Side-chain changes in a minibinder against Providencia excisionase

The target is an excisionase from Providencia, possibly a single domain of the full protein.

Target sequence: MKTVWIDEKSFLEMAQIGWIDYNNARLDDNKLLGIELPPRKKFPNHTYLKMTLADVTRFINDYNEAKKNQHD

The starting design is a 90-residue helical minibinder: SAEEAAEEAEIEVALSGLSASTQRMVVNTVISQRMNMHGKLSKRTKRRLFRRLKRALRKAKSKKAIKRVLRLYIRRVDRAIRARRAALNQ

The two are predicted to dock like this:
């Protein structure tokens, strides 16, 4: 098993989420549209926090489903 | 190597259930990270590989084709790193 790590900028680009909404969710309930944001890990000597690709893609799948059910 | 195959398999599992559009974004991201993680490629080589990767992803119209692009570009990046290492050791 080989863990693939994604930084926050790449995550937001893939999920098409703006920094303002993201930061607000992290500071509030850690959720967007009821979907828990991926956990972050701090690496020594790295500027940016990272998330596993598995957590990122799972979040994106669930978040996109939640968006489909929004505003009918 | 076994580590490379395990990483490729992890990425392919992560692609499961995603739209083709999202899969292209994931493949672009993980290949780009691979090109940059080792600092072993010249700017010219990285620019060439990025351009070719973007073209290949644009032409990949199915999830099967996107996964083929992933496999191909993992090998191309690793081959380029090995070739540069060999050239620097001469």
């Amino acid at each position: 098993m080989k863990t693939v790590w994604i930084d926050e900028k790449s995550f937001l680009e893939m999920a098409q989420i703006g920094w303002i909404d993201y930061n607000n969710a992290r500071l509030d309930d850690n959720k967007l549209l009821g979907i828990e944001l991926p956990p972050r890990k701090k690496f020594p000597n790295h500027t940016y926090l990272k998330m596993t690709l598995a957590d990122v893609t799972r979040f994106i799948n669930d978040y996109n489903e939640a968006k489909k059910n929004q505003h009918d | 190597s076994a580590e490379e195959a395990a990483e490729e398999a992890e990425i392919e599992v992560a692609l499961s259930g995603l739209s083709a559009s999202t899969q292209r974004m994931v493949v672009n991201t993980v290949i780009s990270q691979r090109m940059n993680m080792h600092g072993k490629l010249s700017k010219r080589t990285k620019r060439r590989l990025f351009r070719r990767l973007k073209r290949a992803l644009r032409k990949a119209k199915s999830k099967k084709a996107i996964k083929r692009v992933l496999r191909l570009y993992i090998r191309r990046v690793d081959r380029a790193i090995r070739a540069r290492r060999a050239a620097l050791n001469q």

The site on the target comprises an N-terminal loop (M1 to D7), the helical residues K9, S10, E13 and M14 with the neighboring Q16, and a second helical stretch from L53 to N64. The binder faces it with its first two helices and the loop between them. All structures and binding effects described here are computed, and none has been tested by experiment. Each variant is made from the running best and compared with it.

1. From what the model says, E7P likely diminishes binding greatly. In the starting design, E7 of binder helix 1 rests against target K2; with proline, the complex cannot be placed reliably. Proline lacks the backbone NH needed for helical hydrogen bonding, so it may distort the helix as well as remove a favorable negative charge near the lysine.

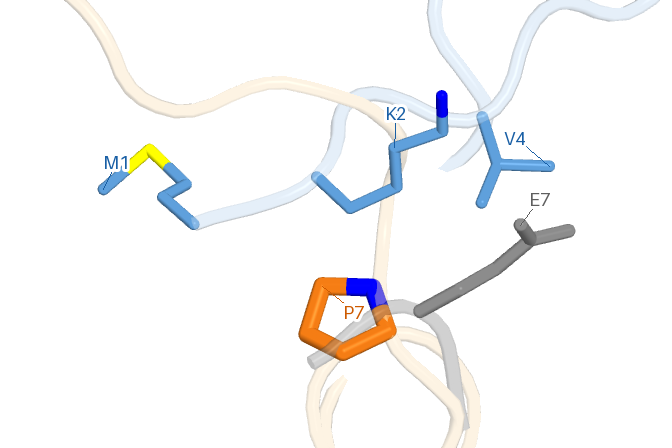
E7P near target M1, K2 and V4, with the variant laid onto the earlier design's pose, the old side chain in gray, the new one in orange and target residues in blue. Throughout, dashed lines are the polar contacts of just the one model drawn; the discussion ignores those that don't recur across predictions.

2. Introduced into the running best, E10A/M25R produces a predicted gain in binding. On helix 1, position 10 trades contact with target V4 for contact with M1. On helix 2, M25 only packs against target M14, whereas R25 hydrogen-bonds to the M14 backbone and to Q16, against which it also lies. Binder T29, V30 and Q33 pick up target S10, L53 and I6, respectively, while V26 leaves L53. The pair's separate contributions are unresolved, and both changes are carried forward.

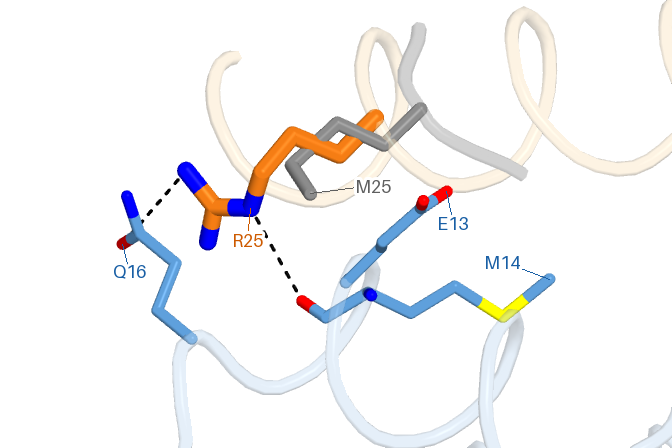
M25R beside target E13, M14 and Q16.

3. In the presence of R25T, modeled binding appears diminished. Threonine touches target M14 but makes neither of the arginine's hydrogen bonds, probably because it is too short. Binder A14 also stops packing against target T57. R25 stays.

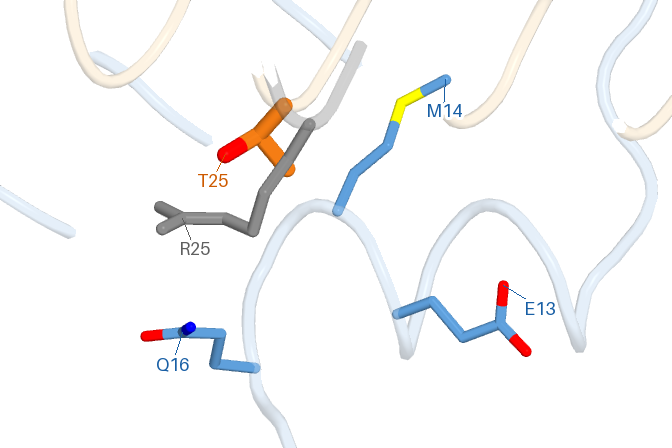
R25T with target E13, M14 and Q16.

4. The predicted interface for G17A/Q33H is far worse than that of the running best. G17, in the binder's loop, only grazes target N61, while Q33 on helix 2 hydrogen-bonds to the backbone of target W5 and lies against I6. The variant has no dependable bound arrangement. Alanine may restrict the loop, or histidine may fail to reproduce the glutamine's reach, but the two effects cannot be separated.

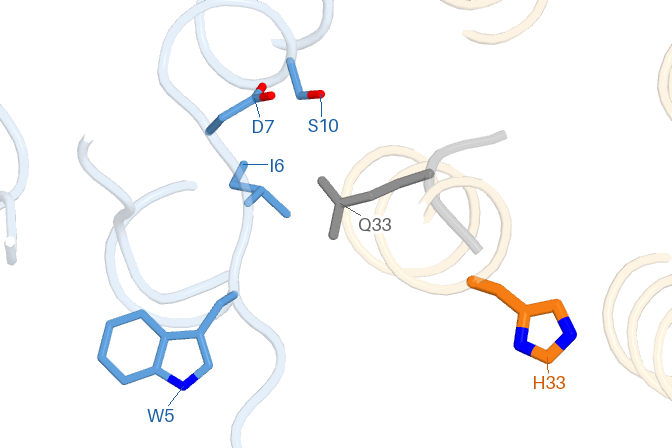
Q33H near target W5, I6, D7 and S10, with the variant laid onto the earlier design's pose.

5. By the model's estimate, A14V is a large loss for binding. A14 on binder helix 1 fits against target L53 and T57, and its backbone hydrogen-bonds to T57. Valine retains only the T57 packing. Farther away, binder R25 loses its hydrogen bond to target Q16, and Q33 leaves I6. The branched side chain likely props apart surfaces that alanine allows to meet.

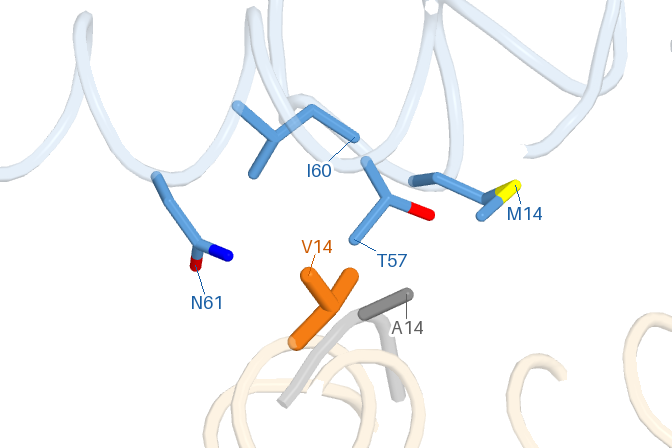
A14V among target M14, T57, I60 and N61, with the old binder laid onto the new pose.

6. The model indicates that R25N likely weakens binding. Asparagine scarcely reaches target M14 and Q16, and both hydrogen bonds disappear. Together with the threonine result, this suggests that a polar group at position 25 needs a long side chain to deliver it.

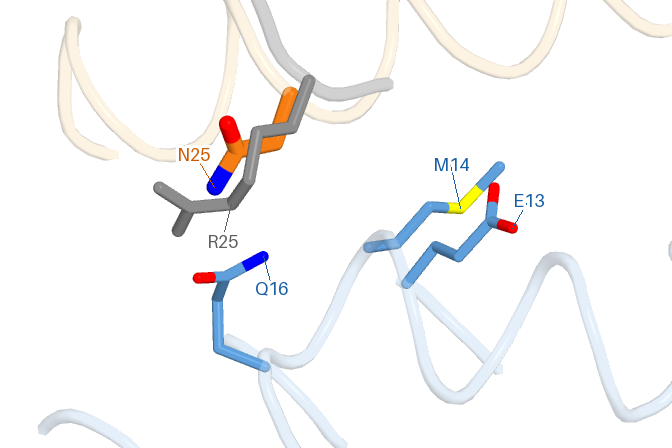
R25N with target E13, M14 and Q16.

7. Placed in the running best, A10N produces a predicted loss in binding. Asparagine keeps the alanine's contact with target M1 and adds a hydrogen bond to the K2 backbone, while binder I11 gains contact with V4. These contacts do not explain the loss, although asparagine's lower helix propensity could contribute. A10 is retained.

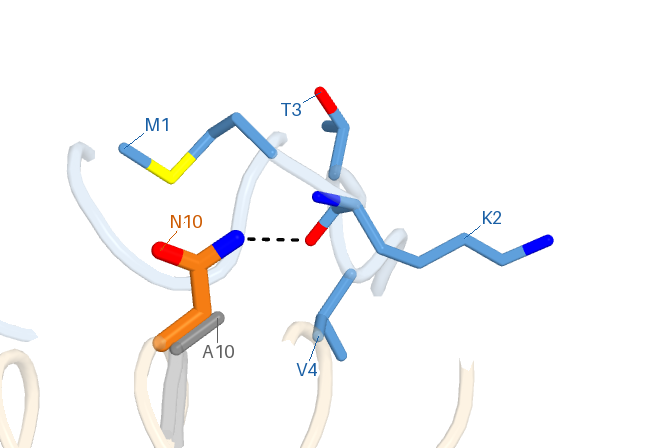
A10N alongside target M1, K2, T3 and V4.

8. With I11M, computed binding appears greatly diminished. I11 on helix 1 lies against target L53, and methionine reaches both L53 and V4. However, binder A14 loses its packing with target T57, and V30 loses L53. The longer side chain may gain its extra contact at the expense of its neighbors' fit.

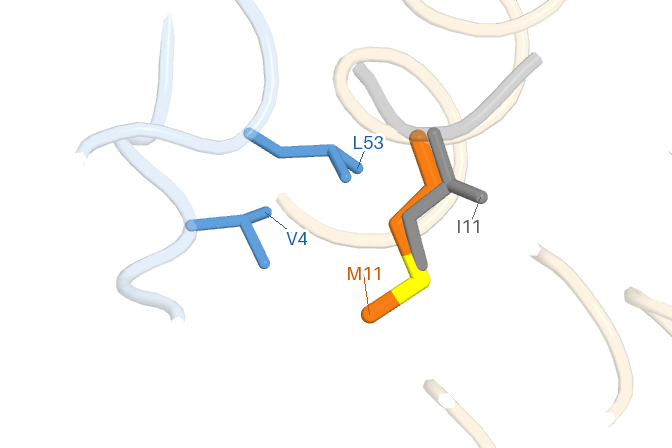
I11M beside target V4 and L53.

9. The modeled interface for N36R is better than that of the running best. N36 on helix 2 has no consistent partner, whereas arginine forms a salt bridge with target D7 and a hydrogen bond to S10. Binder I11 and R25 gain packing with target V4 and M14, respectively, although A14 loses its packing with T57. The new polar interactions appear to outweigh the nearby positive charge of target K9. R36 joins the running best.

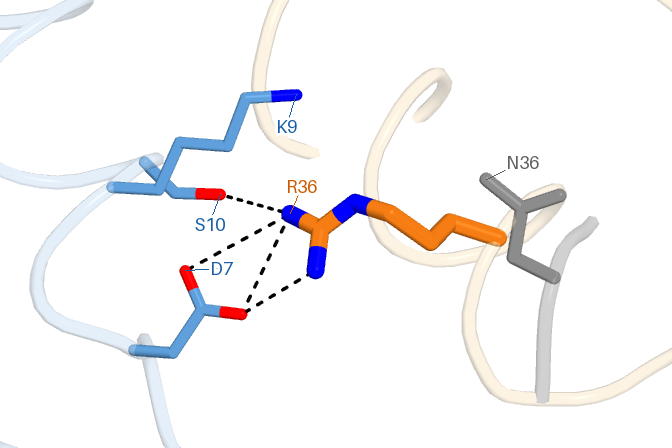
N36R facing target D7, K9 and S10.

10. Judged by the prediction, R25M/R36N is a large loss for binding. Both positions revert to their starting residues. M25 keeps only the packing against target M14, and N36 gives up D7 and S10. Binder V26 regains target L53, but I11, T29 and V30 lose V4, S10 and L53, respectively. The result fits the earlier single changes at both positions, though it does not apportion the loss. Both arginines stay.

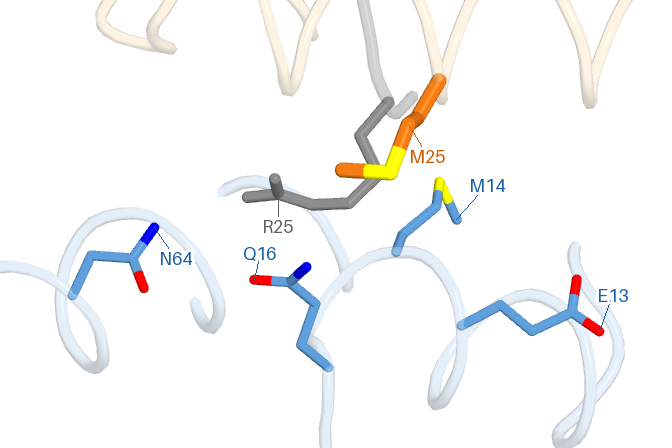
R25M with target E13, M14, Q16 and N64.

11. According to the model, I11L likely diminishes binding. Isoleucine now contacts both target V4 and L53, but leucine keeps only V4. Binder V13 also parts from target M1, and V30 from L53. Since methionine fares poorly too, hydrophobicity alone seems insufficient, and isoleucine's branch next to the backbone may provide the fit.

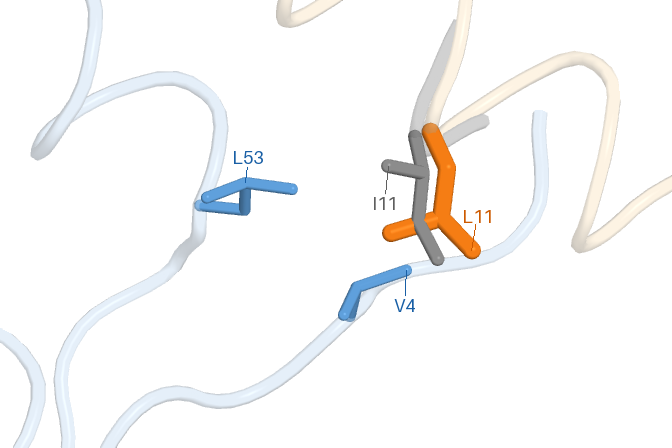
I11L beside target V4 and L53.

12. Added to the running best, T29V yields a predicted gain in binding. T29 on helix 2 sits against target S10 and M14; valine keeps both and adds E13. Replacing the hydroxyl with a methyl preserves the branched shape and probably suits a position engaged in packing rather than hydrogen bonding to the target. V29 is carried forward.

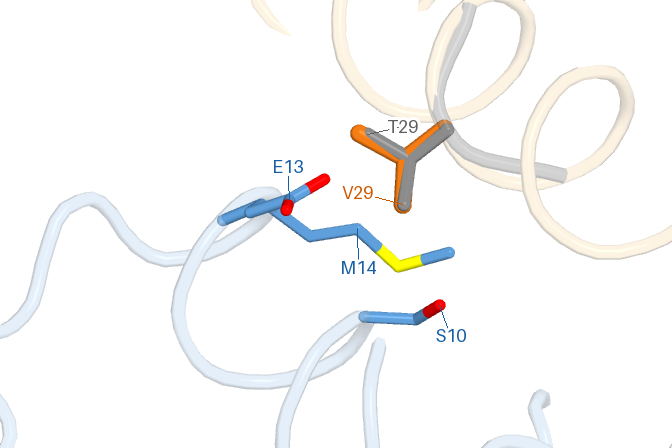
T29V against target S10, E13 and M14.

13. In the presence of L18F, predicted binding is sharply reduced. L18, in the binder's loop, rests on target T57 and N61. Phenylalanine contacts T57 and I60 instead, and the binder shifts on the target. Binder A14 loses its backbone hydrogen bond to T57, and V30 loses L53. The ring is apparently too bulky for the original arrangement.

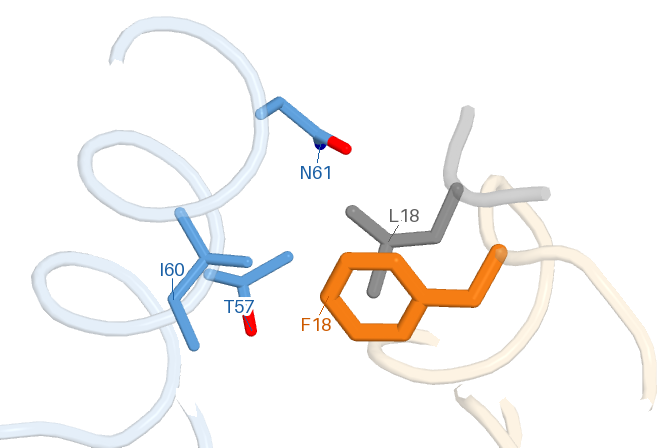
L18F near target T57, I60 and N61.

14. The computed interface for V29S is far worse than that of the running best. Serine keeps target M14 but loses S10 and E13, and binder V30 again leaves target L53. The order of valine, then threonine, then serine suggests that position 29 benefits from both branched bulk and a nonpolar surface.

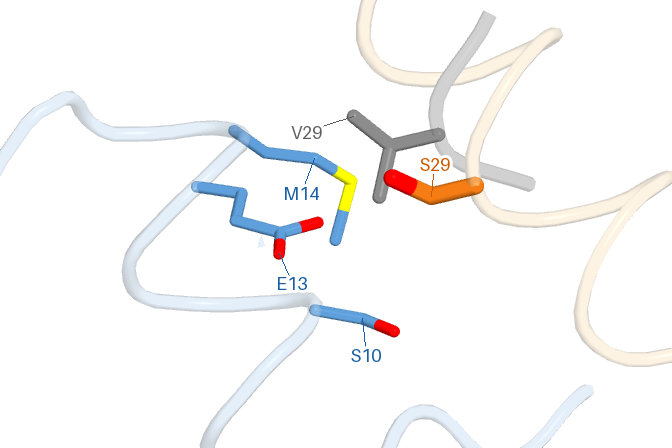
V29S against target S10, E13 and M14.

15. As far as the model can tell, F50K makes essentially no difference to binding. Position 50 lies on binder helix 3, where neither residue makes a persistent contact with the target. This says little about its role in the binder's own stability. F50 is kept.

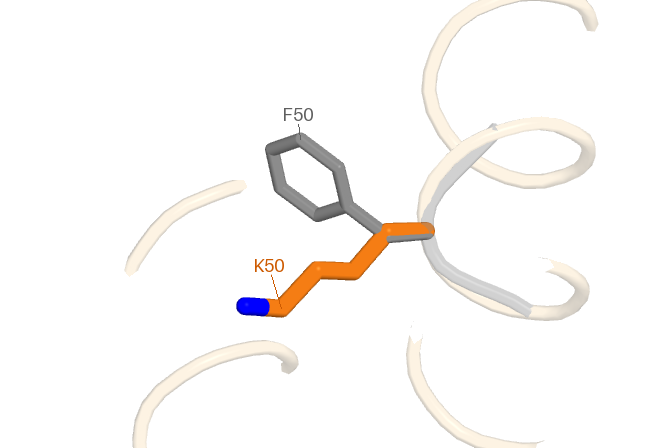
F50K, with no target residue close enough to be drawn.

16. From what the model says, V26F likely weakens binding considerably. V26 on helix 2 touches target M14, and phenylalanine extends to T57 and I60 as well. Yet binder L18, R25 and V30 lose their packing with target N61, M14 and L53, respectively. The ring probably acts as a wedge, displacing contacts around it. V26 stays.

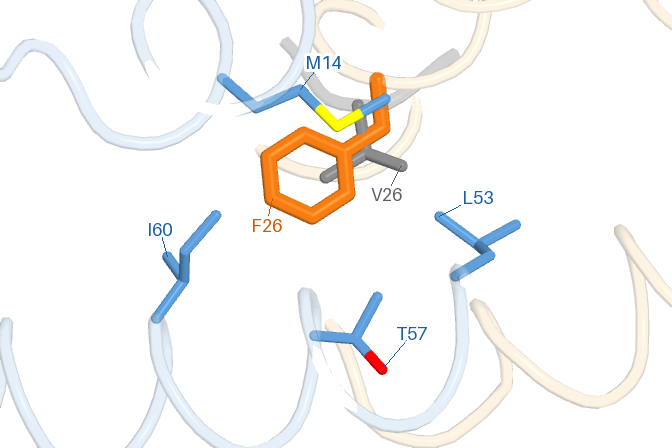
V26F among target M14, L53, T57 and I60.

The best design overall is variant 12, which carries E10A/M25R/T29V/N36R and is predicted to bind far better than the starting design.

Final sequence: SAEEAAEEAAIEVALSGLSASTQRRVVNVVISQRMRMHGKLSKRTKRRLFRRLKRALRKAKSKKAIKRVLRLYIRRVDRAIRARRAALNQ

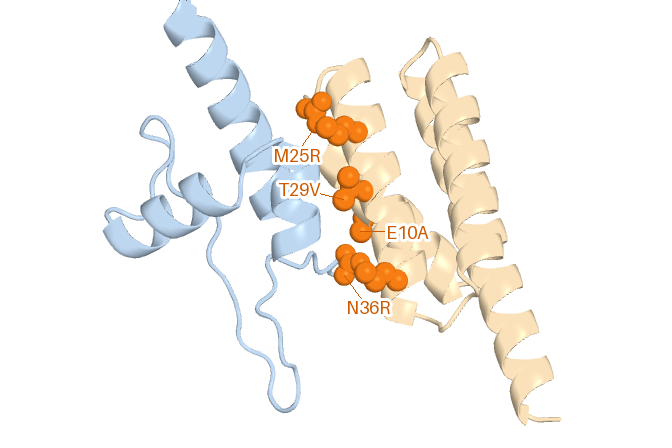
The final complex, with the target in pale blue, the binder in pale orange and side chains that differ from the start as orange spheres.

For this target, the predictions favor a closely fitted aliphatic center. Binder I11 covers target V4 and L53, a small A14 allows close approach to L53 and T57, and L18 rests on T57 and N61. On helix 2, V26 and V29 meet target M14. V30 meets L53, a contact lost in many of the poorer variants.

Around this center, the models favor long polar side chains: binder R25 for target Q16 and the M14 backbone, and R36 for D7 and S10. Binder Q33 hydrogen-bonds to target S10 and the W5 and D7 backbones, T22 hydrogen-bonds to N64, and E3 pairs with K2, although none of these three is varied alone.

The predictions argue against proline at binder position 7, asparagine at 10, leucine or methionine at 11, extra bulk at 14, aromatic rings at 18 and 26, and short polar residues at 25 and 29. An added contact is not enough to expect better binding, especially when it displaces the packing around it.